The binder covered a patch of strands and loops on a YdhG-like domain-containing protein from Bacteroidota. This surface combined tyrosines and a methionine with a lysine-bearing loop and the target's lysine-rich N-terminal segment.

Target sequence: MKKPADTNIYIASFPDDIRIMLEELRHTIIQAAPHATEIISYGMPAYKQHGVLVYFAAQSKHIGFYPGAKAIEVFANELTPYDTSKGTIRFCIDAPLPLELVTRITQFRVKDDQALFELKKAKKSKK

Starting minibinder, 68 residues: SEDLSEGSPFADVARIYVRQFSKGYSLEEVREMFKQELKENDPPMFSKEAMAIKFEKYLKEVEKELNQ

Predicted complex (target, then binder):
């Protein structure tokens, strides 16, 4: 299939049990980042303010959540139950999503994204 | 390669883009689509530069398999 036009089309391509999990994740992220724009980027749902805050995607045996390496370092102690790698958290489809943790990670990304934007803006102020 | 092994952070992104390739886009079209994404948005997990290198290496492996 070609790149999904939007997140509704992306989620609709999955079985009902996966759709429910994806919608839980989607709504949680939207509530945590109410000023983010929902887009499709790299073929998957993404939430963008100044830059992309988080991505997510359904895979064959897990849901991938991609908040970036810094978020994984900051939340490392709370992420020990989960399979993680650089920039990636993997949630097993057989277990409930840790939505409260997703909220806090997404809120962190909102703050970090704004801080990076302000730093870049300050560096460009004389140009 | 190890970037494509289960658990690799790159493998998730690569699989998404391979799906687009198998859906009637040519390898060259997928390469250009990925380059455009890199211009617009920072990718998950790696820098734009690192991701470009990893994705090109992956596409060359796919191309070899198709040409055998």
């Amino acid at each position: 299939m070609k790149k999904p036009a939007d997140t509704n089309i992306y989620i609709a391509s999955f079985p009902d049990d996966i759709r429910i999990m994806l919608e839980e994740l989607r709504h949680t992220i939207i509530q945590a980042a109410p000023h983010a724009t929902e887009i499709i980027s790299y073929g998957m749902p993404a939430y963008k303010q100044h830059g992309v805050l988080v991505y997510f995607a359904a895979q064959s045996k897990h849901i991938g959540f991609y908040p970036g390496a810094k978020a994984i370092e900051v939340f490392a102690n709370e992420l020990t139950p989960y399979d993680t790698s650089k920039g990636t958290i993997r949630f097993c489809i057989d277990a409930p999503l840790p939505l409260e943790l997703v909220t806090r990670i997404t809120q962190f990304r909102v703050k970090d994204d704004q801080a990076l934007f302000e730093l870049k803006k300050a560096k460009k102020s004389k140009k | 390669s190890e970037d494509l092994s289960e658990g690799s952070p790159f493998a998730d992104v690569a699989r998404i883009y391979v799906r687009q390739f198998s859906k009637g886009y040519s390898l060259e079209e997928v390469r250009e689509m990925f380059k455009q994404e890199l211009k617009e948005n920072d990718p998950p997990m790696f820098s734009k530069e690192a991701m470009a290198i990893k994705f090109e290496k992956y596409l060359k492996e796919v191309e070899k398999e198709l040409n055998q």

All structures and binding outcomes described here were computed by a predictive model, and none was measured.

The starting binder met the target with its first two helices and the loops following each. Every candidate carried one edit to the baseline, meaning the best design up to that point, and only edits that improved on the baseline were kept.

## Candidate 1: K23V

Binder Lys23, in the first helix, lay against target Met1. The predicted effect of K23V on binding was neutral, and lysine stayed. Valine made no lasting contact with the target, which suggested that the original contact was worth little.

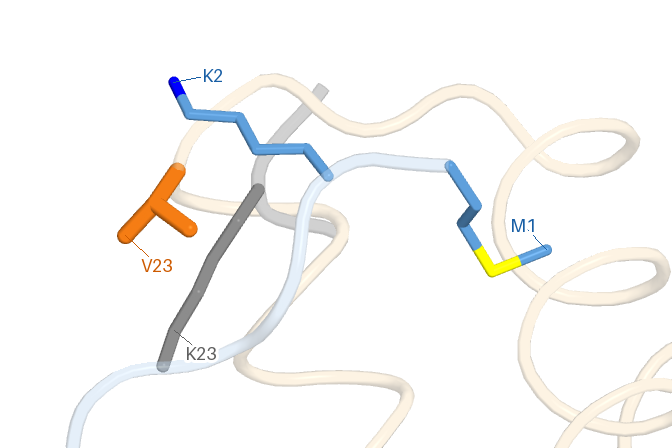
K23V near target Met1 and Lys2, with the old side chain in gray, the new one in orange and target residues in blue. Throughout, dashed lines are the polar contacts of just the one model drawn; only those that persist from model to model count as bonds in the text.

## Candidate 2: D12E

Binder Asp12, in the first helix, touched target Gln59 and Tyr66 and hydrogen-bonded to the latter. Modelled in complex, the D12E variant seemed about equal as a binder and was not kept. Glutamate only grazed target Gln59, so the aspartate's particular contacts appeared dispensable at this stage.

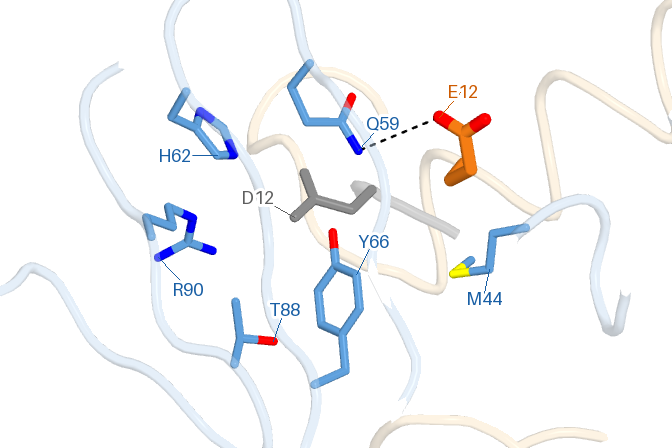
D12E with target Gln59, Tyr66, Arg90 and their neighbours.

## Candidate 3: E37Q

Binder Glu37, in the second helix, formed a salt bridge with target Lys3 and hydrogen bonds to target Ser41 and the Tyr42 backbone. Swapped into the baseline, E37Q severely impaired predicted binding. The variant could not be placed reliably on the target. Glutamine keeps the shape of glutamate but lacks its charge, so the carboxylate was probably what mattered.

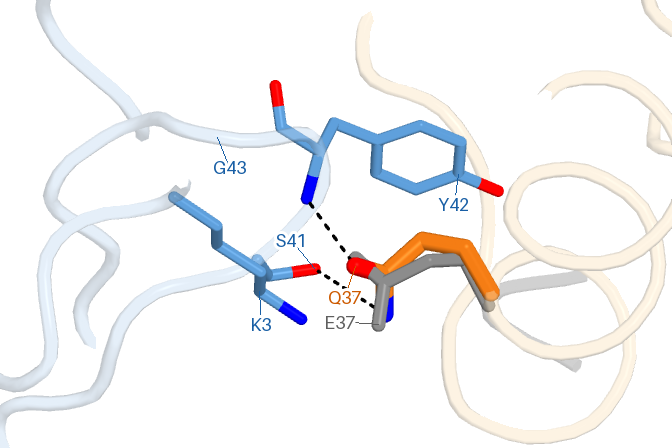
E37Q with target Lys3, Ser41, Tyr42 and Gly43.

## Candidate 4: P9F

Binder Pro9, in the first helix, rested on target Ser85 and Lys86. The computed verdict on P9F was essentially unchanged binding, and proline stayed. Phenylalanine reached target Met44, Tyr55 and Tyr66, and its backbone hydrogen-bonded to target Thr88, but binder Pro43 left target Tyr42. Gains and losses may have cancelled.

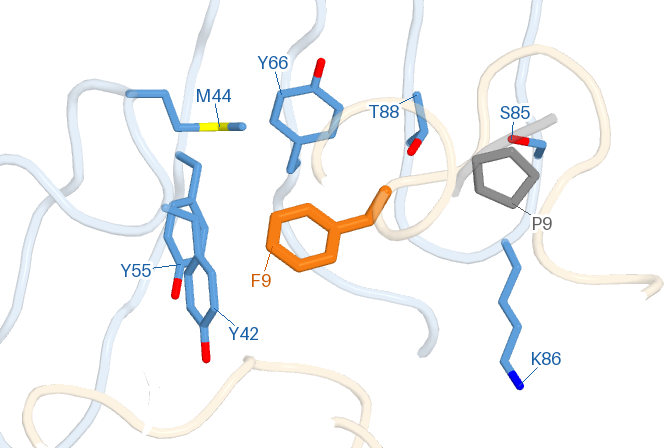
P9F among target residues including Met44, Tyr55, Tyr66, Ser85 and Lys86.

## Candidate 5: Y17H

Binder Tyr17, in the first helix, leaned on target Tyr42. Y17H rendered the binder less sticky in the prediction. No dependable bound arrangement emerged, perhaps because the smaller, more polar histidine was a poorer partner for the target's aromatic ring.

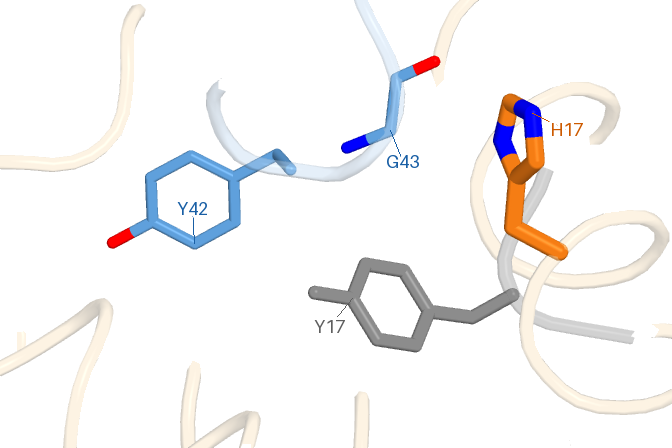
Y17H beside target Tyr42 and Gly43.

## Candidate 6: P44V

Binder Pro44, in the loop after the second helix, nestled among target Tyr42, Met44, Tyr55 and Tyr66. The predicted effect of P44V on binding was unfavorable, and the variant's placement was uncertain. Valine is also nonpolar, so the loss may have reflected proline's ring shape or its restraint of the loop.

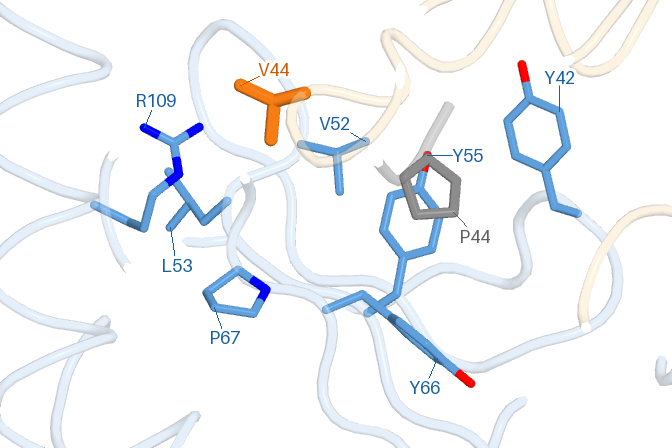
P44V laid onto the earlier design's pose, near target Tyr42, Tyr55 and Tyr66.

## Candidate 7: G7K

Binder Gly7, in the loop before the first helix, brushed target Ser85 and Arg90. The modelled G7K variant seemed a stronger binder and became the baseline. Lysine itself held no steady contact. Elsewhere, binder Tyr25 gained a hydrogen bond to the target's Lys3 backbone, while binder Pro9 and Asp12 lost packing against target Ser85 and Tyr66, respectively. These changes did not clearly explain the gain.

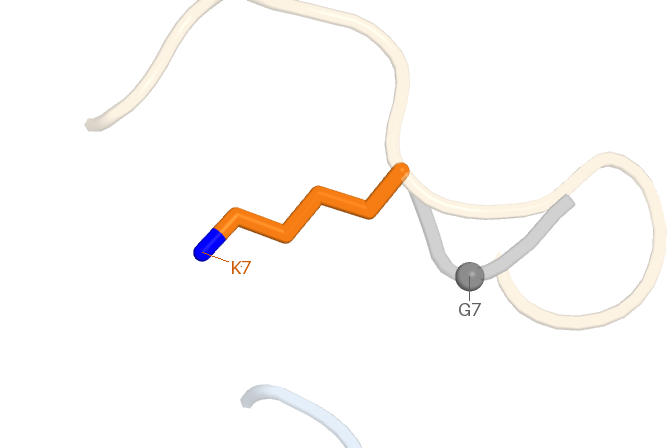
G7K with the old binder laid onto the new pose and no target residue close enough to draw.

## Candidate 8: F34Y

Binder Phe34, in the second helix, pressed against target Tyr42. Introduced into the baseline, F34Y impaired predicted binding. The tyrosine lost that contact and the binder shifted. Binder Asp12 gained contacts with target Gln59, His62 and Tyr66, but binder Val13 left target Met44, and binder Phe21 left target Lys2 and Lys3. The added hydroxyl was probably hard to accommodate in a snug, nonpolar spot.

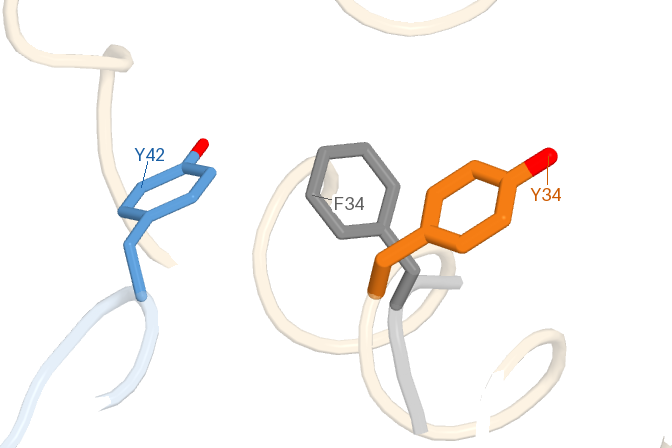
F34Y beside target Tyr42.

## Candidate 9: F21S

Binder Phe21, in the first helix, contacted target Met1 through Pro4, as well as Gly43. The computed verdict on F21S was reduced binding. Serine kept none of this packing, and as the binder moved, its Gln20 and Tyr25 also lost contacts with the target's N-terminal segment. Gains elsewhere, including a salt bridge from binder Asp12 to target Arg90, did not compensate. The ring likely served as a platform for that segment.

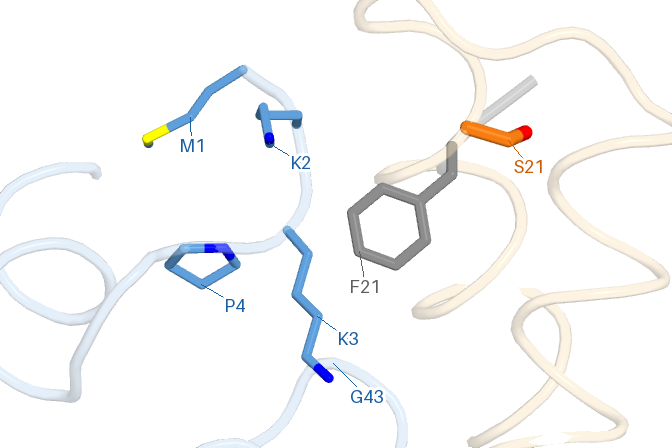
F21S with target Met1, Lys2, Lys3, Pro4 and Gly43.

## Candidate 10: Y17W

Y17W enlarged the ring of binder Tyr17, the first-helix partner of target Tyr42. It left the binder less sticky in the model. Tryptophan still touched that residue and hydrogen-bonded to its backbone, but the binder shifted. Its Glu37 gained contact with target Ser41, while its Gln20, Phe21 and Met45 lost target Met1, Gly43 and Lys86, respectively. Taken with Y17H, this suggested that tyrosine fitted better than either a smaller or a larger ring.

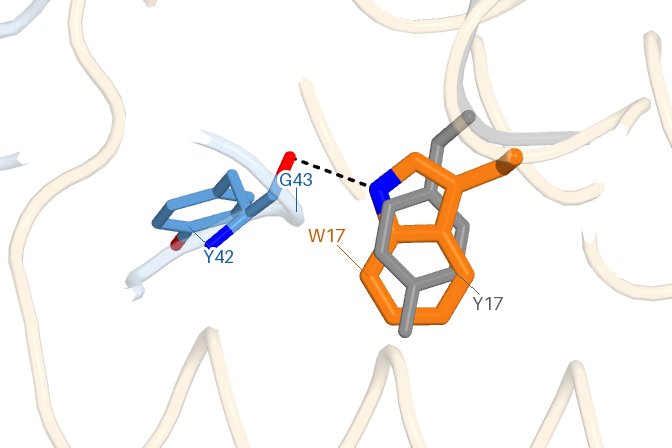
Y17W beside target Tyr42 and Gly43.

## Candidate 11: M45N

Binder Met45, in the loop after the second helix, lay on target Tyr66 and Lys86. The predicted effect of M45N on binding was favorable, making G7K/M45N the baseline. Asparagine hydrogen-bonded to target Thr88 and the Lys86 backbone. A short amide plausibly suited this polar target loop better than a flexible, nonpolar chain.

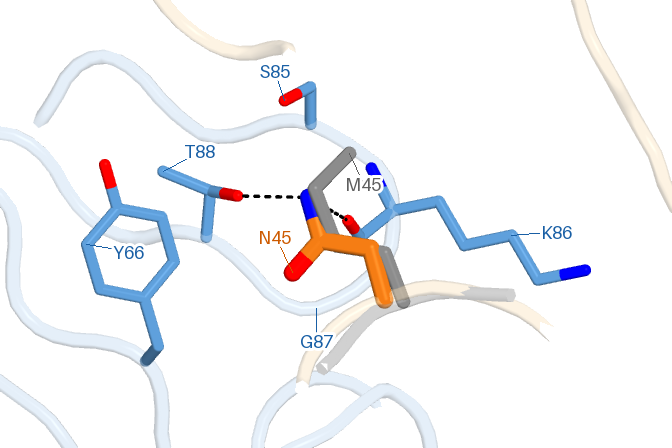
M45N with target Tyr66 and Ser85 through Thr88.

## Candidate 12: S47D

Binder Ser47, further along the same binder loop, had no stable target contact. In the modelled complex, S47D seemed a much weaker binder. Aspartate also made no lasting contact, but the binder moved. Its Ile16 and Met51 gained packing, while its Val13 left target Met44 and its Gly24 and Tyr25 lost hydrogen bonds to target Lys2 and Lys3. The effect was presumably indirect, perhaps through loop shape.

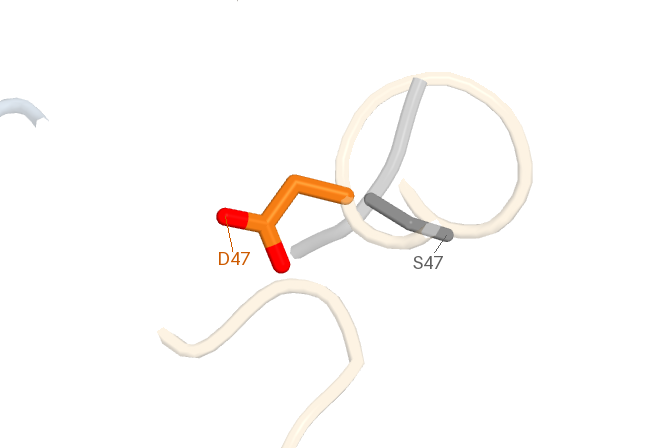
S47D with the old binder laid onto the new pose and no target residue near enough to show.

## Candidate 13: K54M

Binder Lys54, in the third helix, made no persistent contact with the target. Placed in the baseline, K54M sharply impaired predicted binding. Methionine found no partner either, and the pose changed. Binder Glu37 and Asp42 lost backbone hydrogen bonds to target Tyr42 and Tyr55, and binder Pro44 left target Tyr55, although other contacts formed. The lysine may have supported the binder's own fold, but the contacts could not establish that.

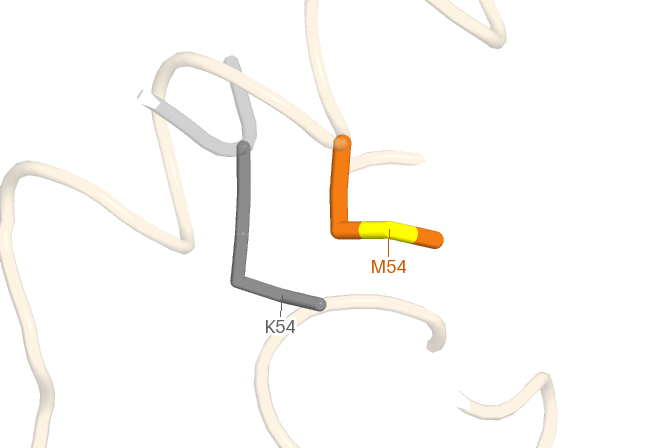
K54M, with no target residue close enough to draw.

## Candidate 14: E6L

Binder Glu6, in the opening loop, had no regular partner on the target. The computed verdict on E6L was reduced binding. Leucine had none either, and binder Gly24 lost its backbone hydrogen bond to target Lys2. How the edit caused this was unclear.

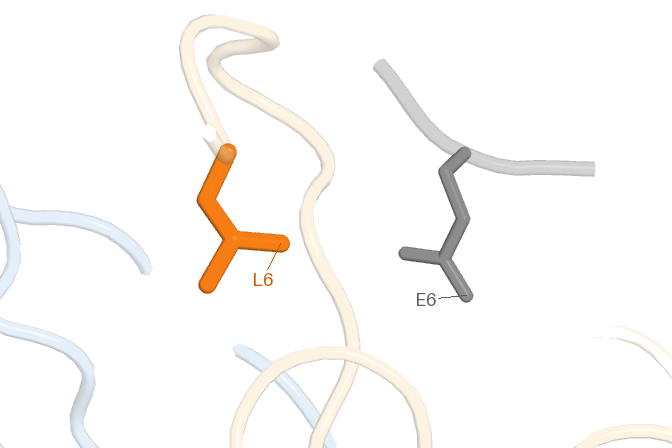
E6L with the old binder laid onto the new pose and no target residue within drawing range.

## Candidate 15: E37G

E37G removed the side chain of binder Glu37, which still reached from the second helix to target Lys3 and Tyr42. It rendered the binder far less sticky in the prediction, with no trustworthy placement on the target. Glycine may also have loosened the helix, but the missing carboxylate was the simplest explanation shared with E37Q.

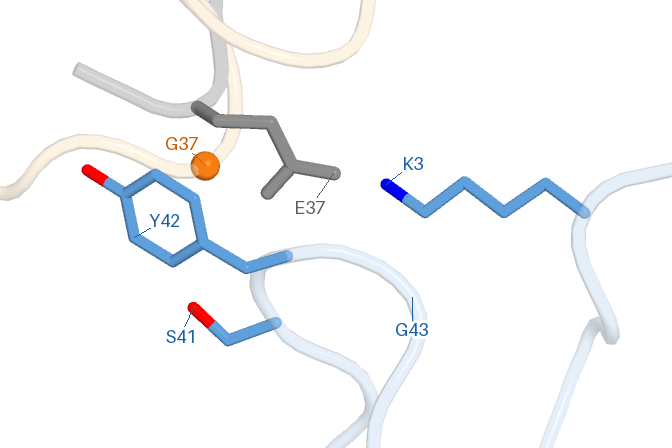
E37G laid onto the earlier design's pose, with target Lys3, Ser41, Tyr42 and Gly43.

## Candidate 16: V13A

Binder Val13, in the first helix, sat against target Tyr42, Met44 and Tyr66. The predicted effect of V13A on binding was strongly unfavorable. Alanine kept only a glancing contact with target Met44, probably leaving a gap in the nonpolar centre of the interface.

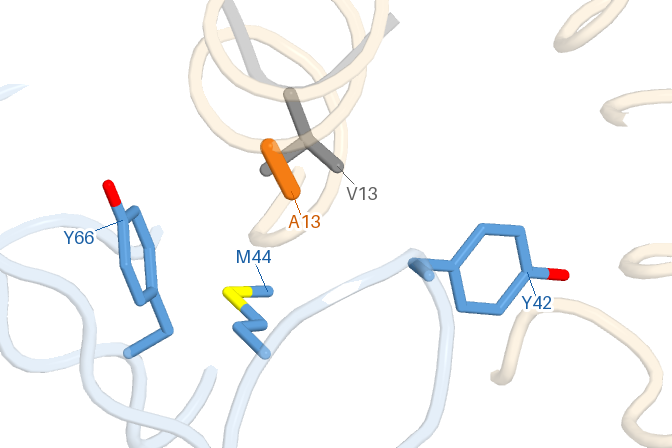
V13A with target Tyr42, Met44 and Tyr66.

## Candidate 17: F10S

Binder Phe10, in the first helix, skimmed target His62 and Tyr66. Modelled with the target, F10S seemed a stronger binder and joined the baseline. Serine held no steady contact, but the binder settled differently. Its Lys7 backbone hydrogen-bonded to target Ser85 and Arg90 and its Pro9 met target Tyr66, while its Asn41 let go of target Ser41, Lys48 and Val52. Removing a bulky, little-used ring may have let the opening loop approach the target.

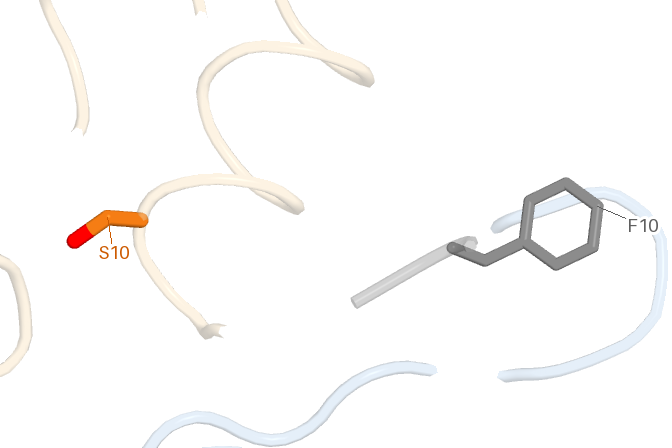
F10S with the old binder laid onto the new pose and no target residue close enough to appear.

## Candidate 18: S5E

Binder Ser5, in the opening loop, lacked any sustained target contact. Swapped into the baseline, S5E greatly impaired predicted binding. Glutamate found no partner. Binder Glu2 lost its salt bridge to target Lys86 and binder Pro43 left target Val52, while binder Asn45 gained contact with target Gly68. Another charge in this already acidic loop may have disturbed its arrangement.

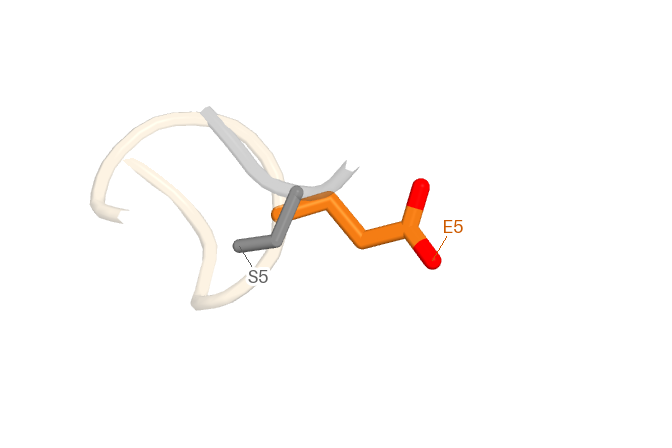
S5E, with no target residue near enough to show.

## Candidate 19: L38Y

Binder Leu38, in the second helix, packed against target Tyr42. The computed verdict on L38Y was reduced binding. The new ring scarcely reached that residue. Binder Phe46 traded target Met44 and Tyr66 for Tyr42, and binder Glu37 picked up target Ser41. Tyrosine was probably too bulky for the space that leucine filled.

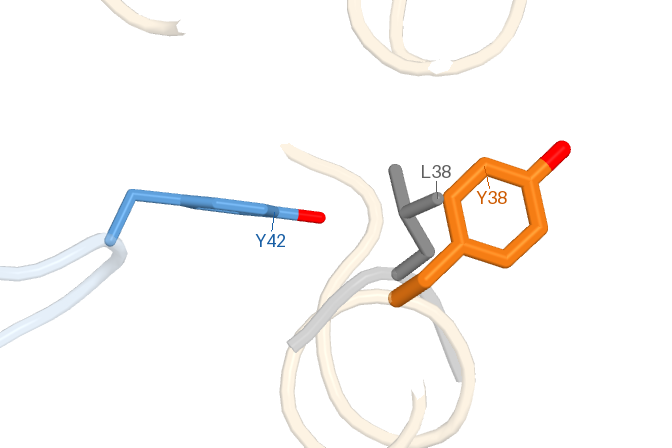
L38Y beside target Tyr42.

## The resulting design

The best design was G7K/F10S/M45N, with a confidently modelled interface and far better predicted binding than the starting binder.

Final sequence: SEDLSEKSPSADVARIYVRQFSKGYSLEEVREMFKQELKENDPPNFSKEAMAIKFEKYLKEVEKELNQ

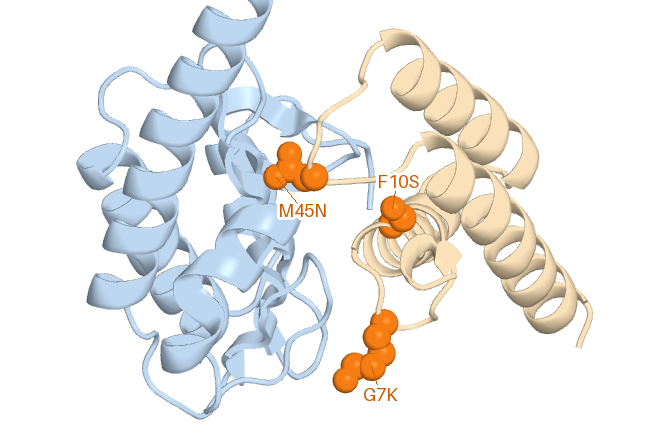
The whole final complex, with the target in pale blue, the binder in pale orange and the side chains changed by G7K/F10S/M45N as orange spheres.

## What the target wants from a binder

The predictions favored a closely fitted nonpolar cradle for target Tyr42, built from binder Val13, Tyr17, Phe34 and Leu38, with Val13 also covering target Met44. Beside it, they favored a carboxylate at binder position 37 to pair with target Lys3, and an aromatic ring at binder position 21 to support the target's N-terminal segment.

In the binder loop crossing target Tyr55 and Tyr66, proline was preferred at 44 and asparagine at 45. That amide's partners depended on the pose, and in the final complex it bonded to the backbone of target Leu53 and Tyr66. Near the binder's N-terminus, the predictions preferred a small polar residue at 10 and lysine at 7, which finally formed a salt bridge with target Asp83. Binder positions 9, 12 and 23 each tolerated the one substitution tried.

The edits to avoid, by these predictions, were removing the charge of binder Glu37, shrinking binder Val13 or Phe21, and changing size or polarity around target Tyr42. Binder positions without target contacts were not safe to vary freely either: S5E, S47D and K54M all carried large predicted costs, and E6L a smaller one.